User: The target is the bacterial molybdopterin synthase sulfur carrier subunit: MDINLYATLRPIVGQKTIEVDLQPDANAQDLLDALVAKYPSMQEELLDEQMRLLPHMKMFINGREVVYLEEKFDYILKSTDTIDIFPPVGGG

The starting nanobody, numbered sequentially along its chain, is: DVQLVESGGGLVQAGGSLGLSCAASGTLSKNYRMGWYRQAPGKQREMVATSLRTGYTIYADSAKGRFTISRDNAKNTVYLQMNSLKPEDTAVYYCNYVDYLSDGGSYDYWGQGTQVTVSS

This is the structural model for those sequences.
């Protein structure tokens, strides 16, 4: 599963796009868990202490922000999905 | 509600091994993680090992190479194998269960704790 990272997240991993391995039926939260397991230094920038997405971080699945999906973080990922993660705009 | 039953604590000599287990029961969600924390006297509770739903594991630096977390999803049970134990590992070990809410929040449950004492 390929993940597109933006802004301050890119220096942490050294590239625009990263790949994580996910089980079949993995959901949006499982992707966040796998990302931090692969890149532990990203946790402080991306997730709170309970490993949930920080309120100011935006995660998009196929151009729609995850919090606006009916399933929200329970959304089951498809191999063809496009994932984008944005930190806050404007100076943070 | 979630109930956690820990077992396996006790007294062991330095260099020895000890296995902990924690079984979760009750109203379990489909999306949860389990892990182990510990608290030594006069110290803050610290993460020891976490087993993620994806099968990834996260270890504290103090546990790497000596401790192994594993998970039996059919039994909703997490295990901590502790090898090469040191007196510094003496603490109350707590099982932790974290329920992932669909909206991005979480709710966590803690066991009563099990004492691990490592004598020199």
């Amino acid at each position: 599963m390929d993940i597109n990272l933006y802004a301050t997240l890119r220096p942490i991993v050294g590239q625009k796009t990263i790949e994580v391995d996910l089980q079949p039926d993995a959901n949006a939260q499982d992707l966040l868990d796998a990302l931090v397991a692969k890149y532990p230094s990203m946790q402080e920038e991306l997730l709170d202490e309970q490993m949930r997405l920080l309120p100011h971080m935006k995660m998009f699945i196929n151009g729609r922000e995850v919090v606006y999906l009916e399933e929200k973080f329970d959304y089951i990922l498809k191999s063809t999905d496009t994932i984008d993660i944005f930190p806050p705009v404007g100076g943070g | 509600d979630v109930q956690l039953v820990e077992s396996g604590g006790g007294l062991v000599q330095a260099g020895g091994s000890l296995g902990l287990s924690c079984a979760a029961s009750g109203t379990l969600s489909k999306n949860y993680r389990m892990g182990w924390y510990r608290q030594a006297p006069g110290k803050q509770r610290e993460m020891v090992a976490t087993s993620l739903r994806t099968g990834y594991t996260i270890y504290a630096d103090s546990a790497k190479g000596r401790f192994t977390i594993s998970r039996d999803n059919a039994k909703n049970t997490v295990y901590l194998q502790m090898n090469s134990l040191k007196p510094e590992d003496t603490a109350v070990y707590y099982c932790n269960y974290v329920d992932y809410l669909s909206d991005g929040g979480s709710y966590d449950y803690w066991g009563q704790g099990t004492q691990v004492t490592v004598s020199s």

All structures, and all verdicts on whether a change helps, harms or preserves binding, are computed rather than measured.

What does L52N/Y100H do?

Model: This candidate is predicted to bind worse. Originally, L52 in CDR2 rests against target D33 and M51, while Y100 in CDR3 touches target Q29 and R52 and hydrogen-bonds to D33. The candidate has no reliable pose, so its contacts are unknown, but losing nonpolar surface at both positions may hurt.

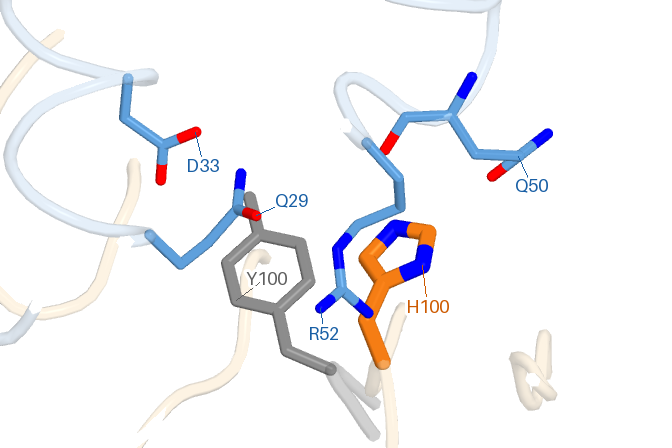
Y100H overlaid on the earlier pose near Q29, D33 and R52, with the old side chain gray, the new one orange and target residues blue. The close-ups each come from a single predicted structure, whose polar contacts are dashed; a bond that most other predictions lack is treated as absent in the text.

User: What about N31L/I58V/Y100N?

Model: Predicted binding is worse, with no dependable pose. Leucine cannot make the side-chain hydrogen bonds from N31 in CDR1 to target N27 and D74. Valine shortens I58, which touches target M51 from CDR2, and asparagine removes the Y100 ring. Any of these could matter.

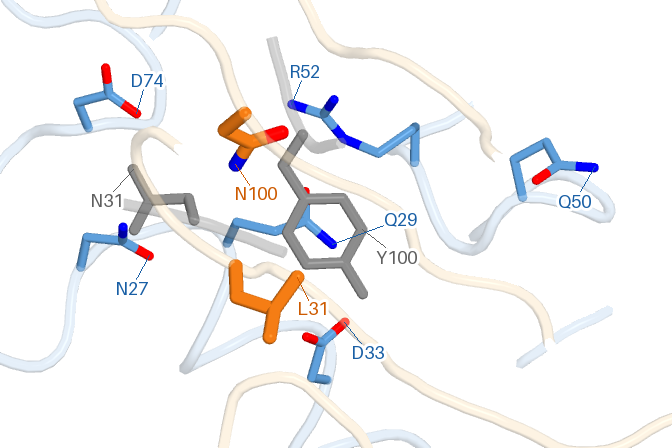
Y100N and N31L overlaid on the earlier pose near target N27, Q29, D33 and D74.

User: And L52F/I58L?

Model: It is predicted to bind far better and becomes the best design so far. F52 keeps the contacts with target D33 and M51 and also reaches V36, while L58 trades target M51 for P40. The pair plausibly covers this largely nonpolar patch more fully.

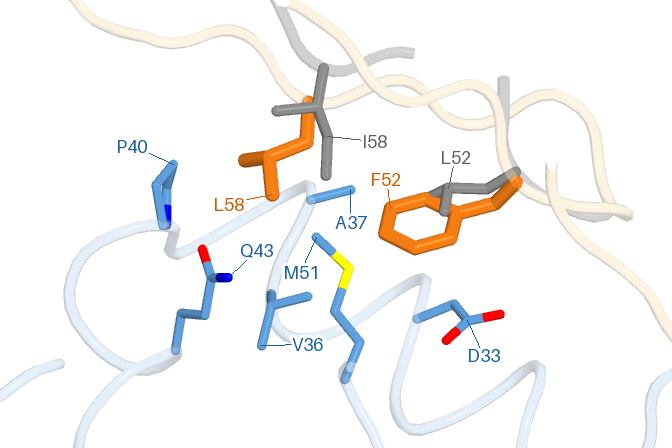
L52F and I58L with target D33, V36, P40 and M51.

User: How does Y100R/S102P fare?

Model: The prediction is worse binding. R100 forms a salt bridge with target D33 but loses contact with R52. P102 preserves serine's backbone hydrogen bond to target F73 and contact with D74. Nearby, binder L101 and G105 lose their backbone hydrogen bonds to target R52, which may outweigh the new charge pair.

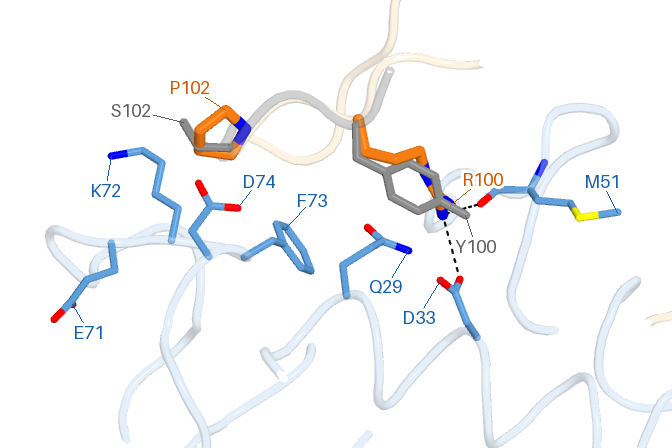
Y100R and S102P with target Q29, D33, F73 and D74.

User: What happens with R33I/T50E/Y100N?

Model: It is predicted to bind far worse and cannot be placed reliably. Binder R33 in CDR1 had hydrogen-bonded to the target Q50 backbone and, like binder T50, touched M51. Isoleucine cannot supply that bond, glutamate may put charge beside the nonpolar methionine, and the Y100 ring is gone too.

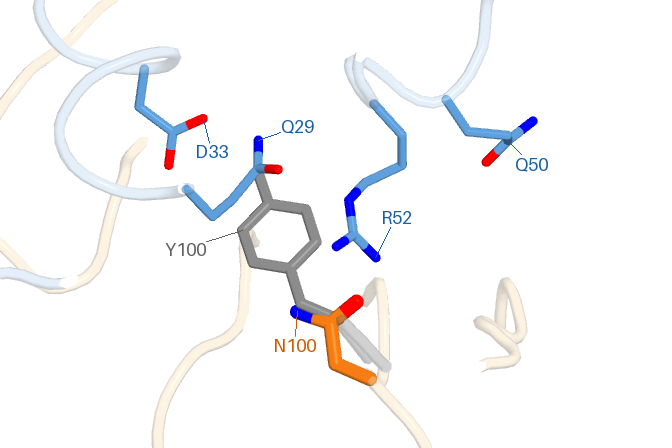
Y100N overlaid on the earlier pose near target Q29, D33, Q50 and R52.

User: What about S106A alone?

Model: Predicted binding is about the same, and the change is not kept. This CDR3 serine touches target R52, and alanine touches both R52 and Q50. The hydroxyl seems dispensable in this design.

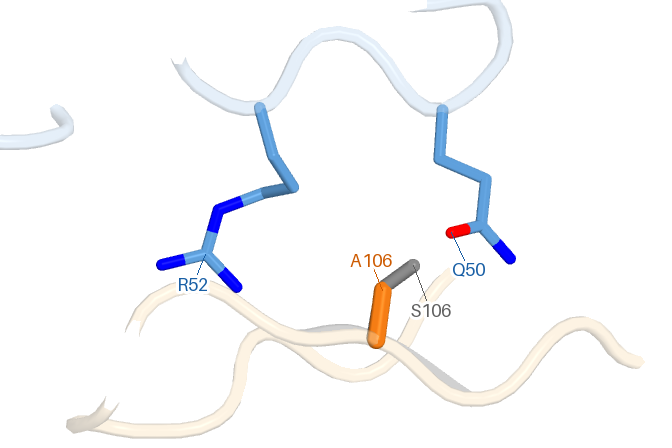
S106A with target Q50 and R52.

User: And Y56N/L101Y/D108E?

Model: This one is predicted to bind better and is now the best design so far. In CDR2, N56 still touches target A34 and A37 but gives up tyrosine's contact and hydrogen bond with D21. In CDR3, Y101 retains the backbone bond to target R52, and E108 the hydrogen bond to Q50. Binder V98 now touches target Q50, and Y100 moves its hydrogen bond from target D33 to the Q50 backbone. A closer fit around Q50 may help, though no single change can take the credit.

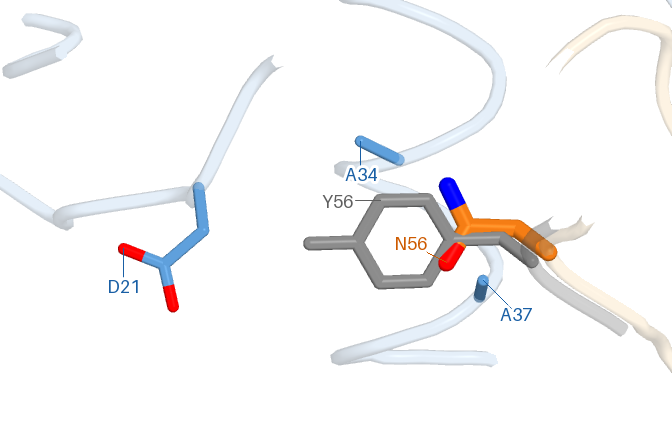
Y56N with target D21, A34 and A37.

User: What does S106A do in this background?

Model: Here it is predicted to bind worse. Serine now touches target Q50, and alanine adds R52, but binder V98 and Y100 lose their new interactions with Q50. Serine may support this loop arrangement, so a previously neutral change now carries a cost.

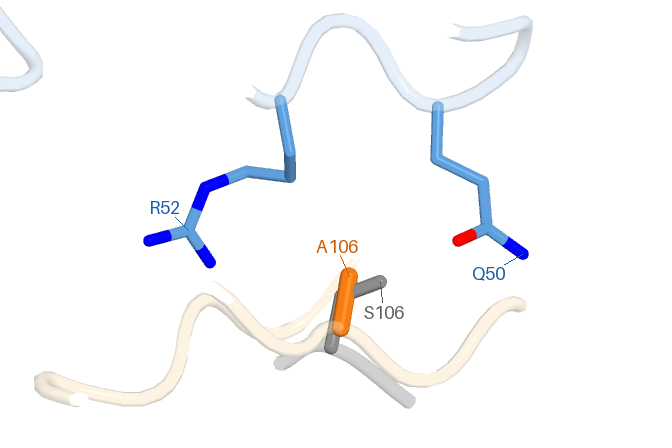
S106A beside target Q50 and R52.

User: How about R53Y/E108T?

Model: Far worse binding is predicted, with no trustworthy pose. Tyrosine cannot replace the salt bridge from R53 in CDR2 to target D30, and threonine may be too short for E108's hydrogen bond to target Q50.

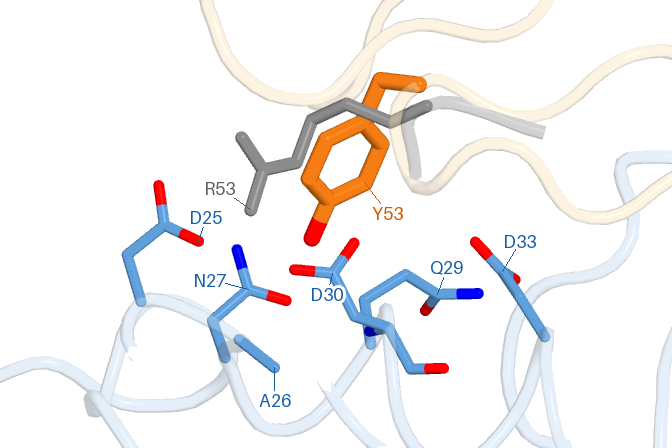
R53Y overlaid on the earlier pose near target D30 and D33.

User: And T54I/S106R?

Model: The candidate is predicted to bind far worse. In CDR2, I54 still touches target D30 but lacks T54's backbone hydrogen bond to Q23. R106 hydrogen-bonds to target Q29 and the backbones of Q50 and M51, and touches R52. Yet binder F52 shifts from target V36 to A37, T50 loses target M51, and V98 loses target Q50. The added bonds may come at the expense of the surrounding fit.

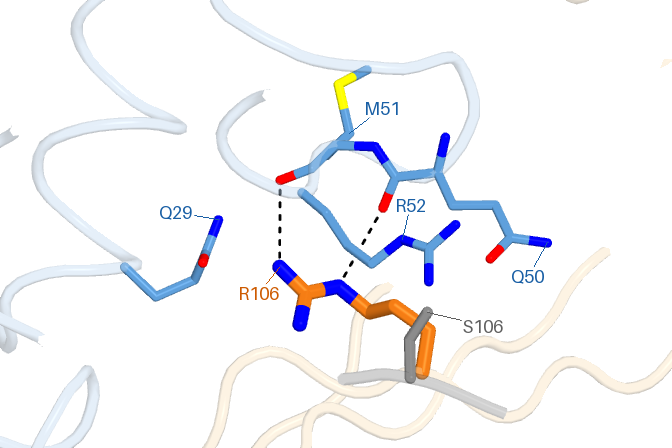
S106R with target Q29, Q50, M51 and R52.

User: What if F52L restores the original leucine?

Model: Predicted binding becomes far worse. The nanobody adopts a different pose, with L52 against target D30, D33 and A34, away from V36 and M51. This isolated change suggests that the phenylalanine ring helps hold the binder on that patch.

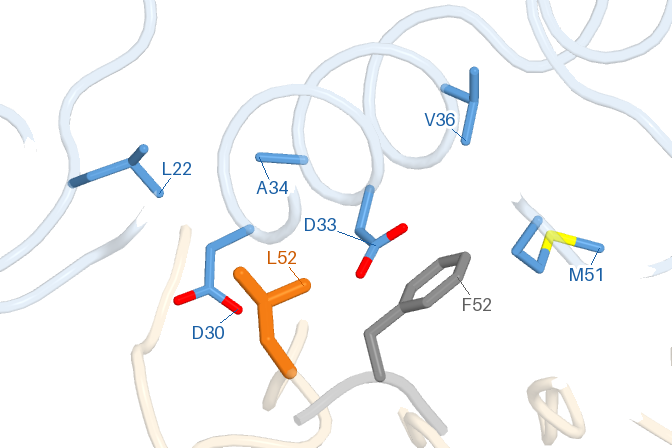
F52L with target D30, D33, A34, V36 and M51.

User: What does G105S do?

Model: It is predicted to bind worse. The backbone hydrogen bond to target R52 survives and binder S106 gains contact with R52, while binder T50 loses target M51. These shifts do not clearly explain the result, though CDR3 may need glycine's flexibility.

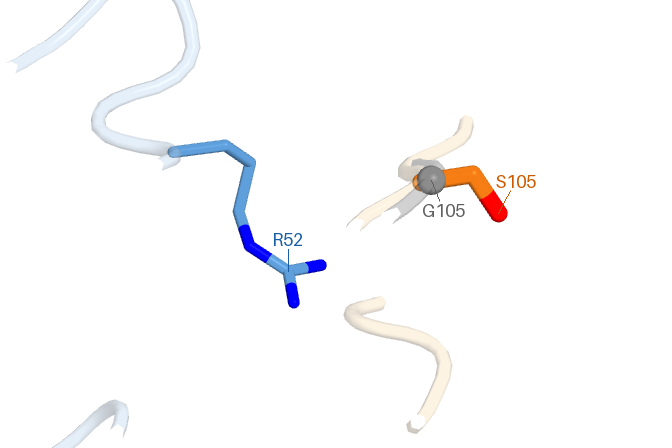
G105S with target R52.

User: And N56D/S106A/E108D?

Model: Binding is predicted to be far worse. D56 keeps target A37 but loses A34, A106 adds target R52, and D108 still hydrogen-bonds to target Q50. Binder F52 gains target A37, but R33 loses its bond to the target Q50 backbone and T50 leaves M51. S106A alone was already unfavorable here, and a negative charge beside the target's alanines may add to the cost.

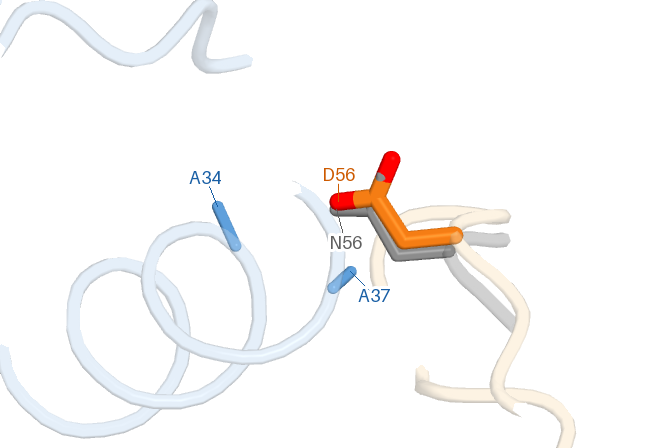
N56D with target A34 and A37.

User: What about L58G/D103S?

Model: It is predicted to bind far worse, and its pose is uncertain. Glycine removes the side chain resting on target P40. D103 in CDR3 only grazed target K72 and F73, making the leucine the likelier loss, though neither change is isolated.

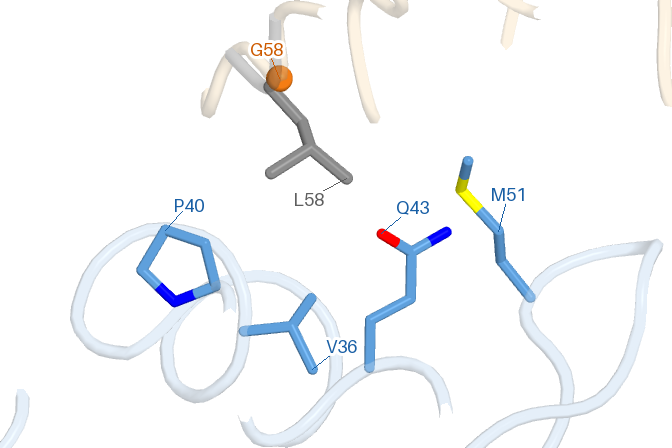
L58G overlaid on the earlier pose near target V36, P40 and M51.

User: How does F52L/R53F/G105M fare?

Model: The prediction is far worse binding, without a reliable pose. F52L was costly alone, phenylalanine at 53 cannot form the salt bridge to target D30, and methionine replaces a glycine where even serine was unfavorable.

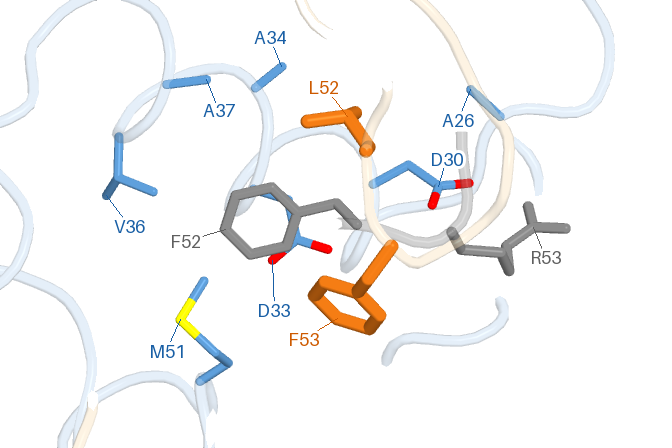
F52L and R53F with target D30, D33, V36 and M51.

User: And N31S/T54N/L58R?

Model: This candidate is predicted to bind far worse, with no credible placement. Serine may not span N31's hydrogen bonds to target N27 and D74, asparagine alters the side chain against target D30, and arginine brings charge to the nonpolar contact with target P40. Their effects cannot be separated.

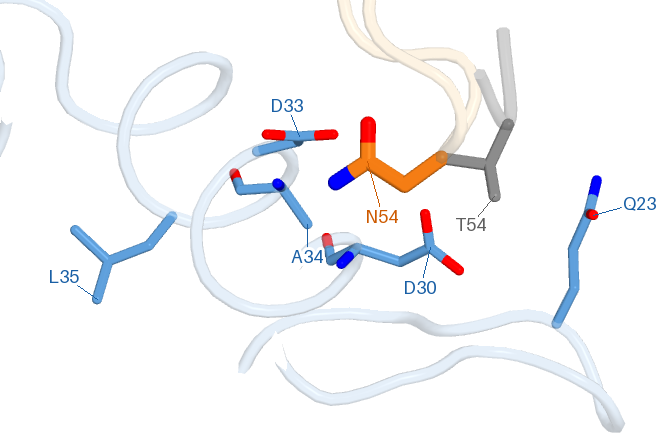
T54N overlaid on the earlier pose near target Q23 and D30.

User: What happens with R33E/V98I/Y100R?

Model: Predicted binding is far worse. Binder E33 loses arginine's interactions with target Q50 and M51 and sits near target D33, where like charges probably repel. I98 still touches target Q50. R100 gains a salt bridge to target D33 and hydrogen bonds to Q29 and the M51 backbone, but leaves Q50 and R52. As in the earlier Y100R candidate, binder positions 101 and 105 lose their backbone bonds to target R52, whose positive charge may disfavor another arginine nearby.

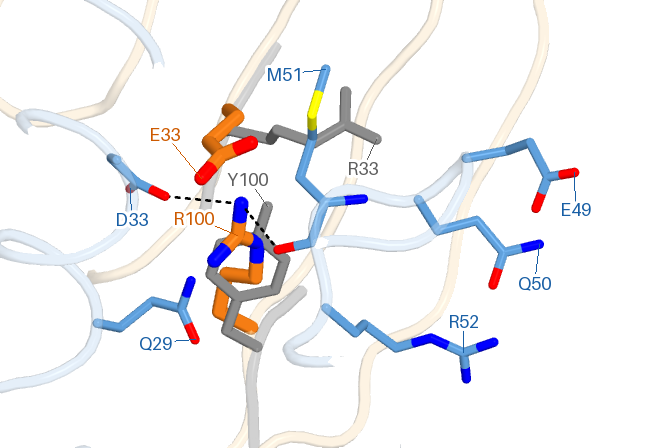
Y100R and R33E with target Q29, D33, Q50, M51 and R52.

User: What about T54M?

Model: It is predicted to bind better and becomes the best design so far. M54 gives up the backbone hydrogen bond to target Q23, but lies against Q23 and A26 as well as D30. Its long, flexible side chain seems to cover surface that threonine, and isoleucine in the earlier pair, did not.

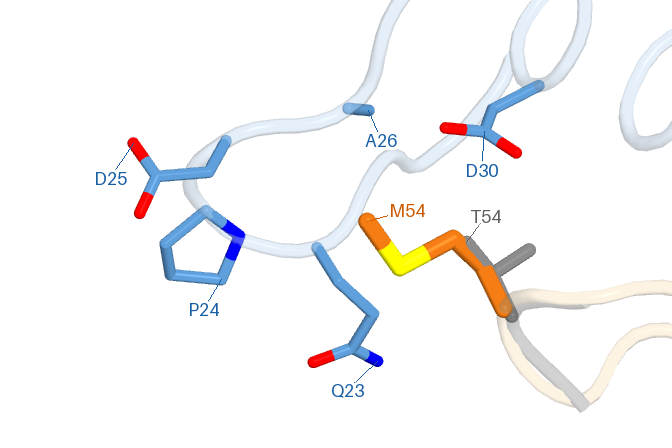
T54M with target Q23, A26 and D30.

User: Which design is best overall?

Model: The T54M candidate, which is predicted to bind far better than the start. It carries L52F/T54M/Y56N/I58L/L101Y/D108E: DVQLVESGGGLVQAGGSLGLSCAASGTLSKNYRMGWYRQAPGKQREMVATSFRMGNTLYADSAKGRFTISRDNAKNTVYLQMNSLKPEDTAVYYCNYVDYYSDGGSYEYWGQGTQVTVSS

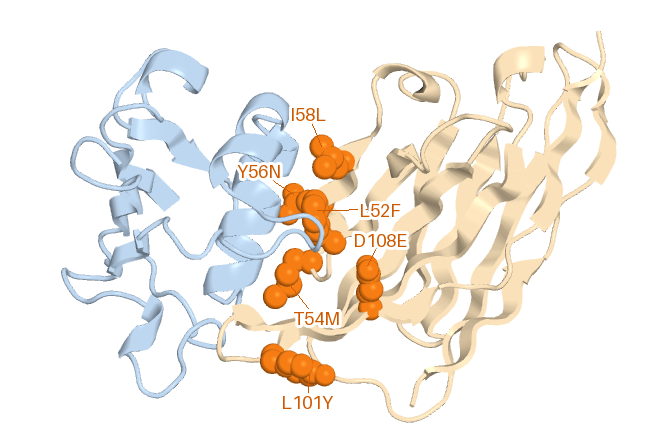
The whole final complex, with the target pale blue, the binder pale orange and side chains that differ from the start as orange spheres.

User: What does this target want from a binder?

Model: The predictions favor nonpolar coverage from CDR2: an aromatic F52 against target V36 and M51, and a long, flexible M54 along Q23, A26 and D30. These two have the most direct support. Beside them, L58 covers target P40, neutral N56 meets A34 and A37, and T50 touches M51.

Around that patch, the favored design has positive R53 paired with target D30, N31 hydrogen-bonded to N27 and D74, and R33, Y100 and E108 hydrogen-bonded to Q50. Evidence for these comes from combined changes and is less certain. CDR3 also binds through its backbone, from positions 101 and 105 to target R52 and from 102 to F73, and does best with glycine at 105 and serine at 106.

The predictions argue against shrinking binder positions 52 or 58, removing the arginines at 33 or 53, replacing Y100, or placing negative charge near target D33. They also warn against adding salt bridges or hydrogen bonds that displace existing contacts.